The target is a sulfatase N-terminal domain-containing protein from Pseudomonadota.

Target sequence: MRFAQQGNNGWTCMDPGGAPMCADKAAMEWAEAWQSKGPAPQKLGFIYMLNGDNGASNTDPYATKETPDNNWVKTGPHVMIVGSEAKAMMQSYPRDAKADPKKPYVMWPGTPYEHLMLPTK

Starting minibinder sequence: MTKKEAKEELEMAKLMIIMTLPGTPGSEKNPELQKKRERLADASREALKTGDEKAIRKLIPVAKEVLAQ

Co-folded model of the target and the binder:
């Protein structure tokens, strides 16, 4: 079991379903807004996907499984930068429905919950 | 535990439960546990919205137990 680092800004690490992650409080508040379909928070939040994810639709924030039409993408270890303040950072990155998970890209483009996916090395 | 501390405690637990719901990175594949988490997130959200201190204090140990699973 890997030691998870916590700082004064409310970082929390967890391993839900074999995709370990660490998130700051702003990112968790963003996830609340996304899940409740509420207004996207402005404050930047960060999620570290330490071992990658189990896959997600790049175009449907509420898809729970892969279908032929939902642009499913599985991303290796990466950082998510969330919150509407990240919008300026996203301008230089691909917004295609079909993402290339080996390069930085925008997930859920055009939704209030669009965010930057940064594969790590 | 003060009322402010209880609200903060339940808010954090709710946010951690949200991170385990379907459609989030690393979502749980156990449907029964996932349904339990959804109901608990909903109850926590309502208690915090209304400021129902009794409900808030009651939900804290329940939320922590579910997160330990």
């Amino acid at each position: 079991m890997r030691f998870a680092q916590q700082g004064n800004n409310g970082w929390t690490c967890m391993d839900p379903g074999g995709a370990p992650m660490c998130a700051d409080k702003a990112a968790m508040e963003w996830a609340e807004a996304w899940q409740s379909k509420g207004p996207a928070p402005q404050k930047l939040g960060f999620i570290y996907m330490l071992n990658g994810d189990n896959g997600a639709s790049n175009t449907d924030p509420y898809a729970t499984k892969e279908t032929p039409d939902n642009n499913w993408v599985k991303t290796g270890p990466h950082v998510m930068i969330v919150g509407s303040e990240a919008k300026a950072m996203m301008q230089s990155y691909p917004r295609d429905a079909k993402a290339d998970p080996k390069k930085p890209y925008v997930m859920w483009p055009g939704t209030p919950y669009e965010h930057l996916m940064l594969p790590t090395k | 535990m003060t009322k402010k501390e209880a609200k903060e405690e339940l808010e954090m637990a709710k946010l951690m439960i949200i991170m385990t719901l379907p459609g989030t990175p690393g979502s749980e594949k156990n449907p029964e546990l996932q349904k339990k988490r959804e109901r608990l997130a909903d109850a926590s959200r309502e208690a915090l919205k209304t400021g129902d201190e009794k409900a808030i204090r009651k939900l804290i140990p329940v939320a922590k137990e579910v997160l330990a699973q």

Every structure and binding outcome here is computed, and none has been measured.

The first trial makes the replacements E28R/D42K, and predicted binding improves over the starting design. The binder's loop residue E28 only grazes target G17, and neither R28 nor either residue at position 42, in helix 2, holds a steady contact. Elsewhere, a backbone hydrogen bond to target Q35 passes from binder P22 to I18. The contacts do not explain the gain, but both replacements enter the parent sequence, on which the next trial builds.

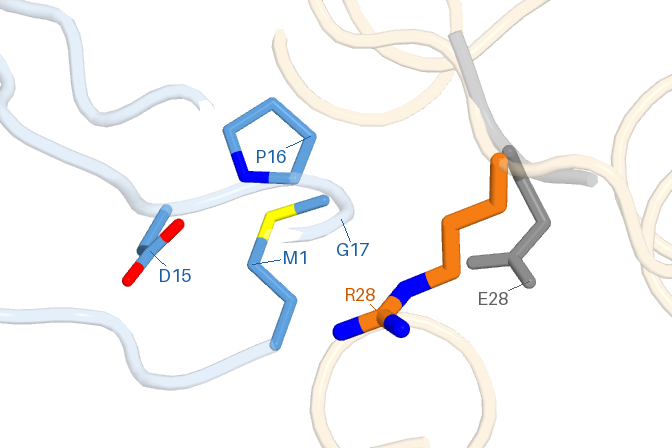
E28R near target M1, D15, P16 and G17, with the old side chain gray, the new one orange and target residues blue. Only one of the repeated predictions is pictured each time, with dashes for its possible hydrogen bonds; the discussion ignores those that don't recur across predictions.

For A13L/P25L/A41V, the computed verdict is strongly beneficial. Binder positions 13 and 41 make no lasting target contact before or after. In the loop, P25 merely brushes target P16, whereas L25 packs against target M21 and M49. Neighbouring T24 gains a backbone hydrogen bond with target N54 and contact with A56. Leucine meeting two nonpolar methionines is a plausible cause, though its share is not isolated. All three replacements are carried forward.

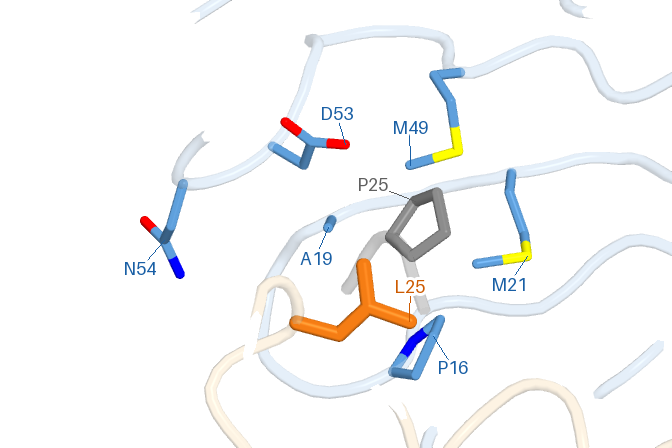
P25L near target P16, M21, M49 and N54, with the old binder laid onto the new pose.

The L15F/I18F variant shows greatly reduced predicted binding. In helix 1, L15 lies against target K25, M28, E29 and E32, and I18 against A31 and E32. F15 instead meets target M14, A23, M28 and A31, while F18 moves to W34 and Q35. The pose shifts, and binder M12 leaves target K25 and M28. The two rings may be too bulky to seat the helix as before.

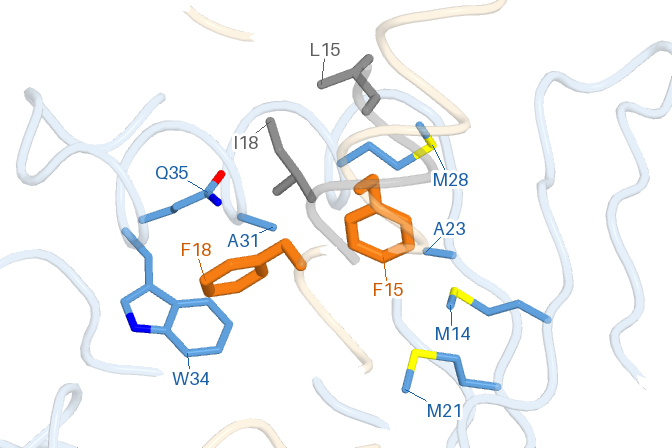
L15F/I18F among target M14, A23, M28, A31, W34 and Q35.

With M12E/L25K in place, modelled binding falls sharply. Binder M12 rests on target K25 and M28, but E12 only skims Q6. In the loop, the new lysine trades leucine's methionine contacts for a salt bridge with target D53, and binder T24 loses its hold on target N54 and A56. The salt bridge apparently cannot repay the lost packing.

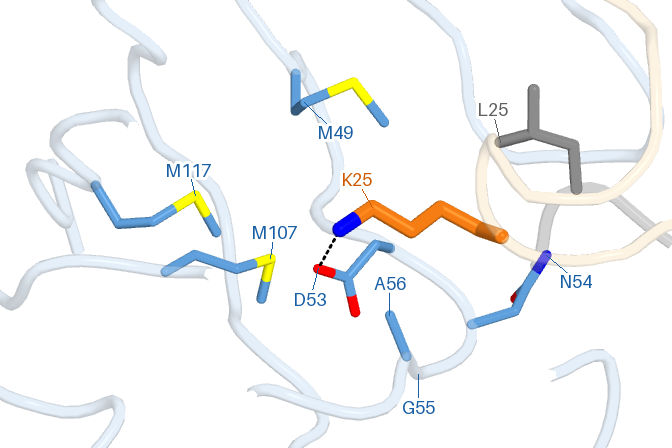
L25K beside target M49, D53, N54 and A56.

For T20W, predicted affinity is lower than for the parent sequence. This helix 1 threonine touches target M1 and P16, while tryptophan touches D15 and P16. Binder T24 also loses its hydrogen bond with target N54, and L25 its contact with target M21, suggesting that the large ring disturbs the nearby loop.

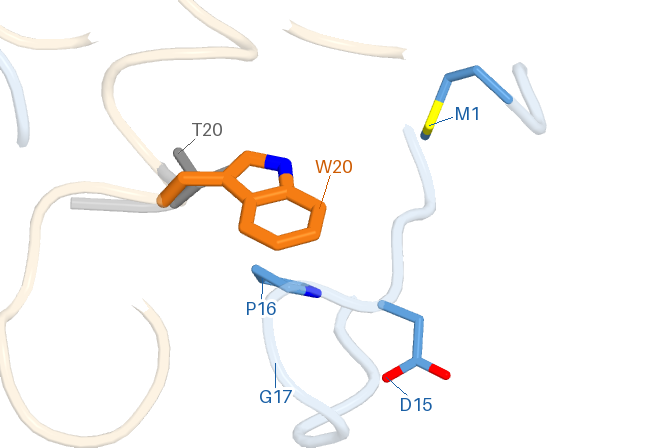
T20W next to target M1, D15, P16 and G17.

With I18M/R28E, computed binding deteriorates. M18 still packs against target A31 and E32 but lacks the backbone hydrogen bond to Q35. R28, which in the current parent sequence hydrogen-bonds to the backbone of target T64, reverts to a glutamate with no stable partner. Either loss could matter, and the paired replacements cannot separate them.

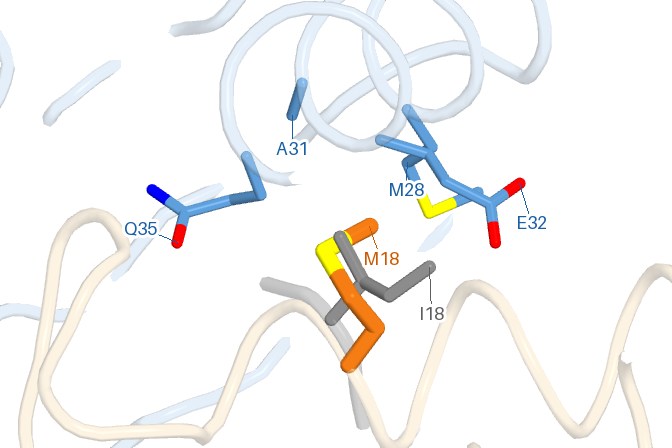
I18M alongside target M28, A31, E32 and Q35.

The predicted verdict on M16F/L25Q is strongly detrimental. In helix 1, F16 keeps methionine's contacts with target T12 and M14 and adds M21 and M28. Polar Q25, however, hardly reaches the methionines that leucine covers. The pose shifts and binder M12 loses target K25, so extra contacts at one position come with losses at others.

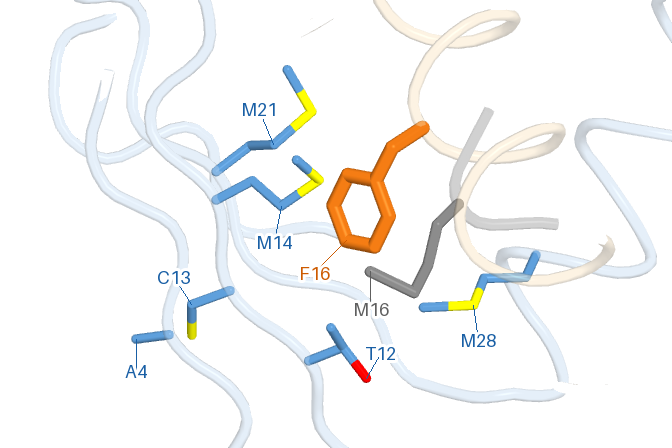
M16F among target T12, M14, M21 and M28.

The M16F/L21M variant shows much weaker modelled binding. F16 touches target T12, M14 and M28, and the new methionine at binder position 21 lies against target Q35, as leucine does. Again the pose shifts and binder M12 loses target K25. The repetition casts suspicion on the bulk of F16, although that replacement is not tested alone.

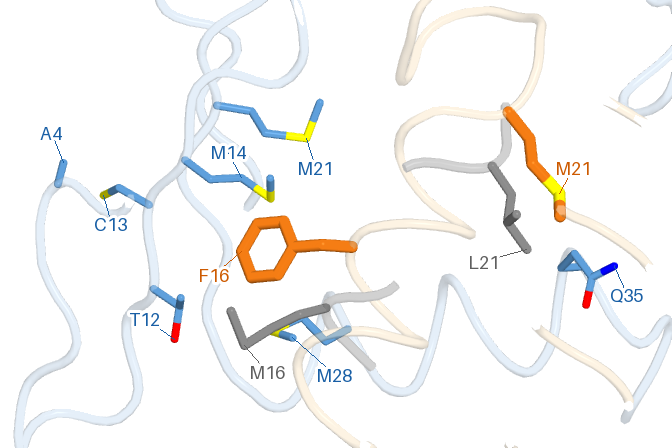
M16F/L21M with target T12, M14, M28 and Q35.

With L25H in place, predicted binding falls. Histidine reaches the same target residues as leucine, M21 and M49, but binder M16 loses target M14, M19 loses target M21, and I18 loses its hydrogen bond to target Q35. A flat, more polar ring probably suits this greasy patch less well. This single replacement supports a real role for leucine here.

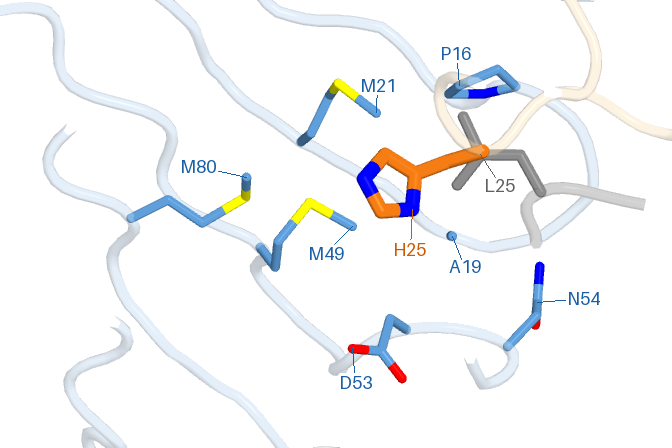
L25H near target M21, M49, N54 and M80.

For R45N, expected affinity is similar to that of the parent sequence. From helix 2, R45 forms a salt bridge with target E32, for which N45 substitutes a hydrogen bond. Binder E11 meanwhile gains a salt bridge with target K25. The charge at position 45 seems dispensable when other polar contacts stand in, but the parent sequence keeps R45.

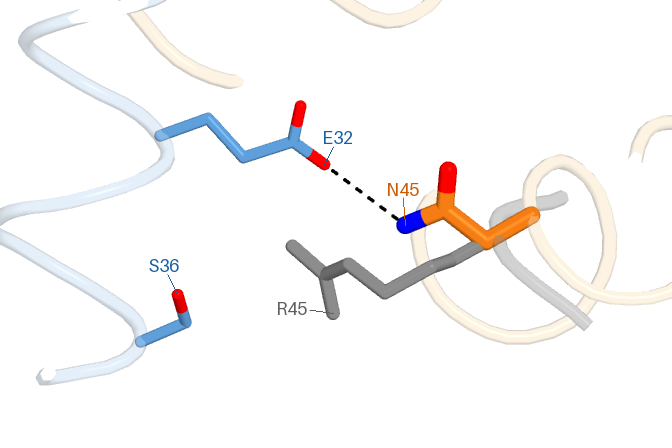
R45N beside target E32 and S36.

With E11K/I18Y, predicted binding deteriorates severely. Binder E11 sits near the like charges of target E29 and E32, so lysine looks chemically reasonable, while tyrosine puts a large ring where I18 meets target A31 and E32. The variant cannot be placed reliably on the target, leaving no new contacts to interpret. Crowding at position 18 is one possibility, consistent with the variant containing I18F.

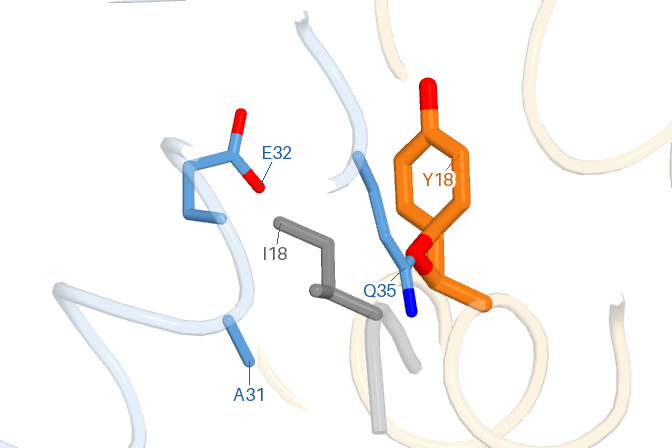
I18Y with target A31, E32 and Q35.

The computed verdict on I18S/L25I is detrimental. S18 keeps the backbone hydrogen bond to target Q35 but gives up isoleucine's packing against A31 and E32. I25 retains target M49, loses M21 and adds a backbone hydrogen bond with A19. Both positions shed side-chain packing, which likely outweighs the added bond.

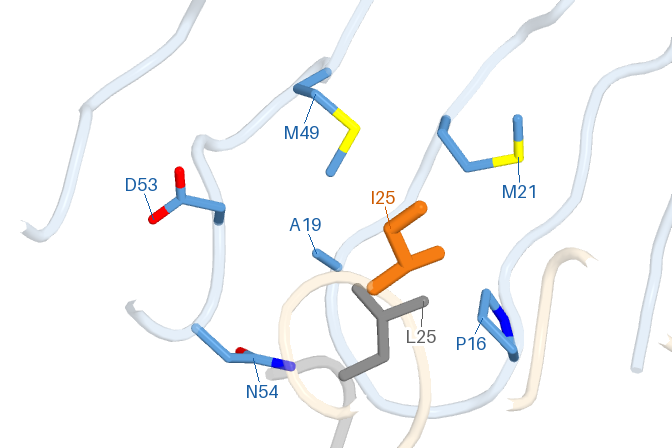
L25I near target A19, M21 and M49.

The L21T variant shows sharply reduced predicted binding. Binder L21, late in helix 1, leans on target Q35, whereas threonine finds no steady partner. The pose shifts, separating binder M16, M19 and P22 from target M14, M21 and W34, respectively. Leucine may help position the helix, a job for which the shorter, beta-branched threonine, a poorer helix former, is less suited.

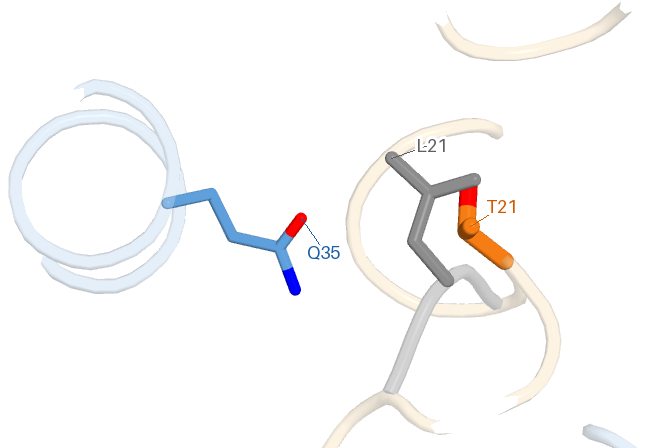
L21T next to target Q35.

With M16I/L67W in place, modelled binding falls. In helix 3, L67 scarcely reaches target M1, while W67 spreads over M1, F3, A4 and M14. I16 keeps target T12 but loses M14. Replacing a flexible methionine may cost more than tryptophan adds, though the contacts alone do not account for the result.

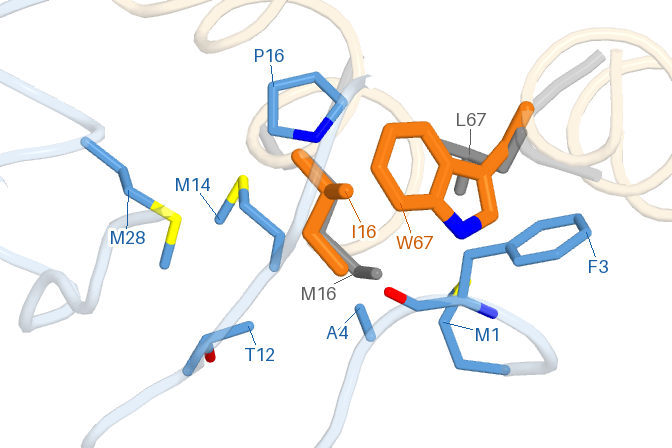
M16I/L67W among target M1, F3, A4, T12 and M14.

For P22F, predicted affinity is higher than for the parent sequence. Near the end of helix 1, proline touches only target W34, while phenylalanine nestles among W30, W34, M80 and W108. An aromatic ring suits this cluster of tryptophans and methionine, which probably explains the gain. The pose shifts, so that binder L25 now rests on target W34 and I18 packs against target Q35. P22F joins the parent sequence.

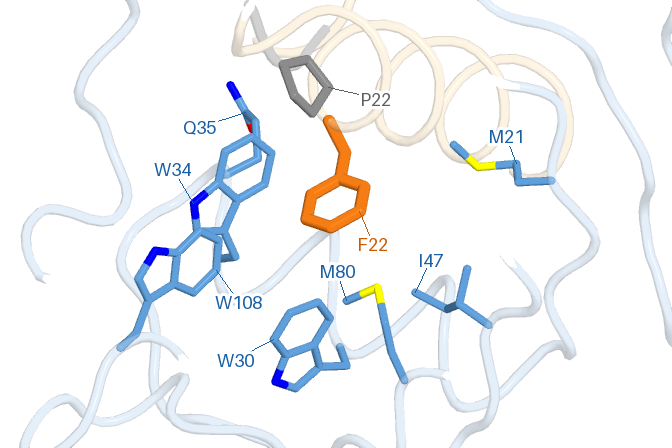
P22F among target W30, W34, M80 and W108.

With M19L/G23F/G26I, computed binding deteriorates drastically. Binder M19 lies across target M14, M21 and M28, while G23 and G26 just skim the surface around target N54. No dependable bound arrangement emerges for the variant. Large side chains may not fit where the glycines lead from helix into loop, but the loss of methionine could also contribute.

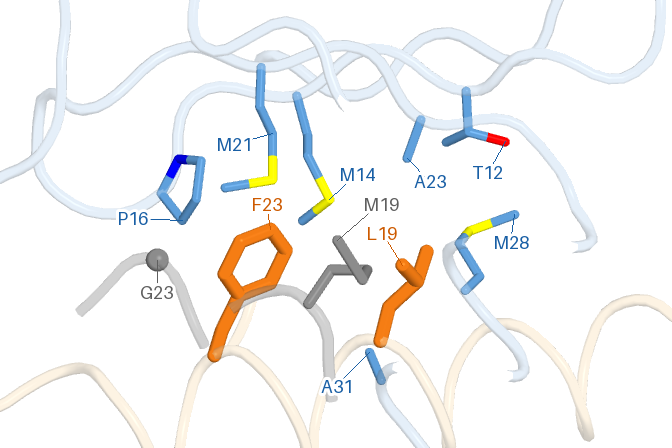
M19L/G23F near target M14, P16, M21 and M28, with the variant laid onto the earlier design's pose.

The predicted verdict on L15F/T20K/L25E is strongly detrimental. Where L15 touches target K25 and M28, F15 reaches M14, M21, A23, M28, A31 and I47. The pose shifts, and binder M19 loses target M14 and M28, as though the ring takes its place. K20 adds a hydrogen bond to the backbone of target P16, but charged E25 gives up leucine's contact with target W34.

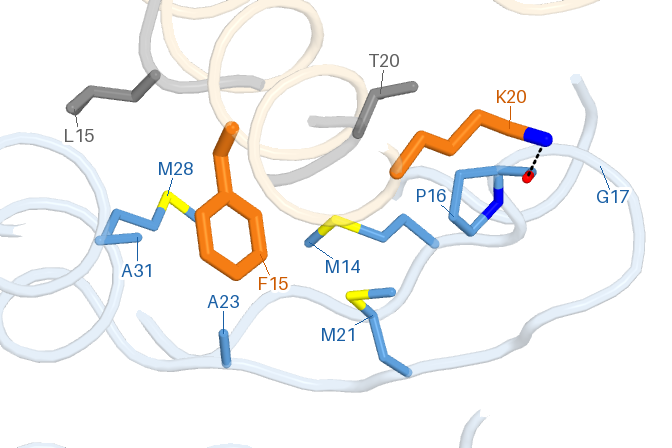
L15F/T20K with target M14, P16, M21, A23, M28 and A31.

The L15F/L21K/L67V variant shows far weaker predicted binding. F15 again leaves target K25 for the nonpolar patch around M14 and M21. K21 only brushes target Q35, much as leucine does in the parent sequence, and position 67 moves from target M1 to P16 as the binder adopts a different pose. Every variant containing L15F moves the binder and fares much worse, which implicates the ring without isolating it.

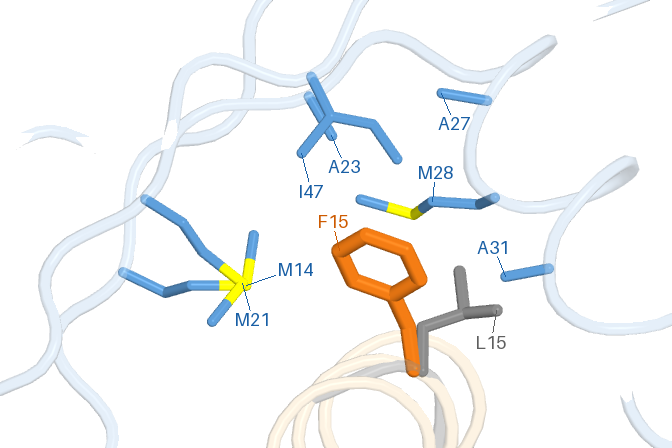
L15F near target M14, M21, A23, M28, A31 and I47, with the old binder laid onto the new pose.

The best design overall comes from the P22F trial and carries A13L/P22F/P25L/E28R/A41V/D42K. It is predicted to bind far better than the starting design, and its interface is modelled with confidence.

Final sequence: MTKKEAKEELEMLKLMIIMTLFGTLGSRKNPELQKKRERLVKASREALKTGDEKAIRKLIPVAKEVLAQ

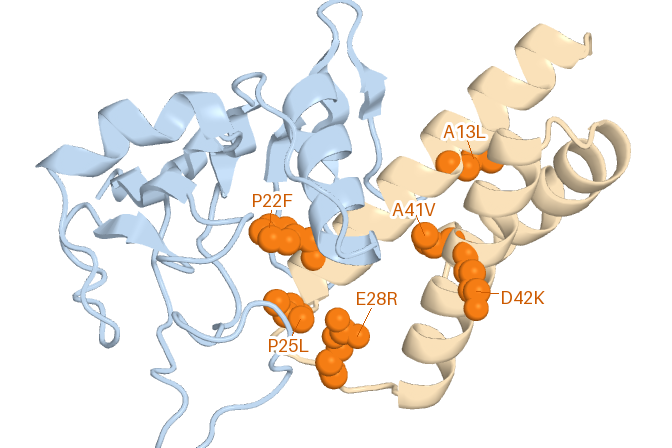
The whole final complex, with the target pale blue, the binder pale orange and side chains that differ from the start as orange spheres.

The predictions favor a binder that presents a largely nonpolar face along helix 1 and the following loop. Flexible or aliphatic side chains carry the helix: binder M12 and L15 on target K25 and M28, M16 on target M1, A4 and T12, I18 on target A31, E32 and Q35, and M19 on target M14, M21 and M28. Phenylalanine is favored at position 22, among target W30, W34, M80 and W108. Leucine is preferred to threonine at position 21 and to histidine at 25.

Polar contacts border this face. Binder K14 and R45 form salt bridges with target E32, although asparagine serves about equally at 45 in the one trial that tests it. In the loop, binder S27 hydrogen-bonds to target N54, and R28 lies against target T64.

The predictions disfavor tryptophan at position 20. On the less certain evidence of combined replacements, they also disfavor aromatic rings at 15, 16 and 18, a negative charge at 12, glutamine or charged residues at 25, and bulky substitutes for G23 and G26. Overall, they favor added bulk at the target's tryptophan cluster, with the existing nonpolar packing preserved elsewhere.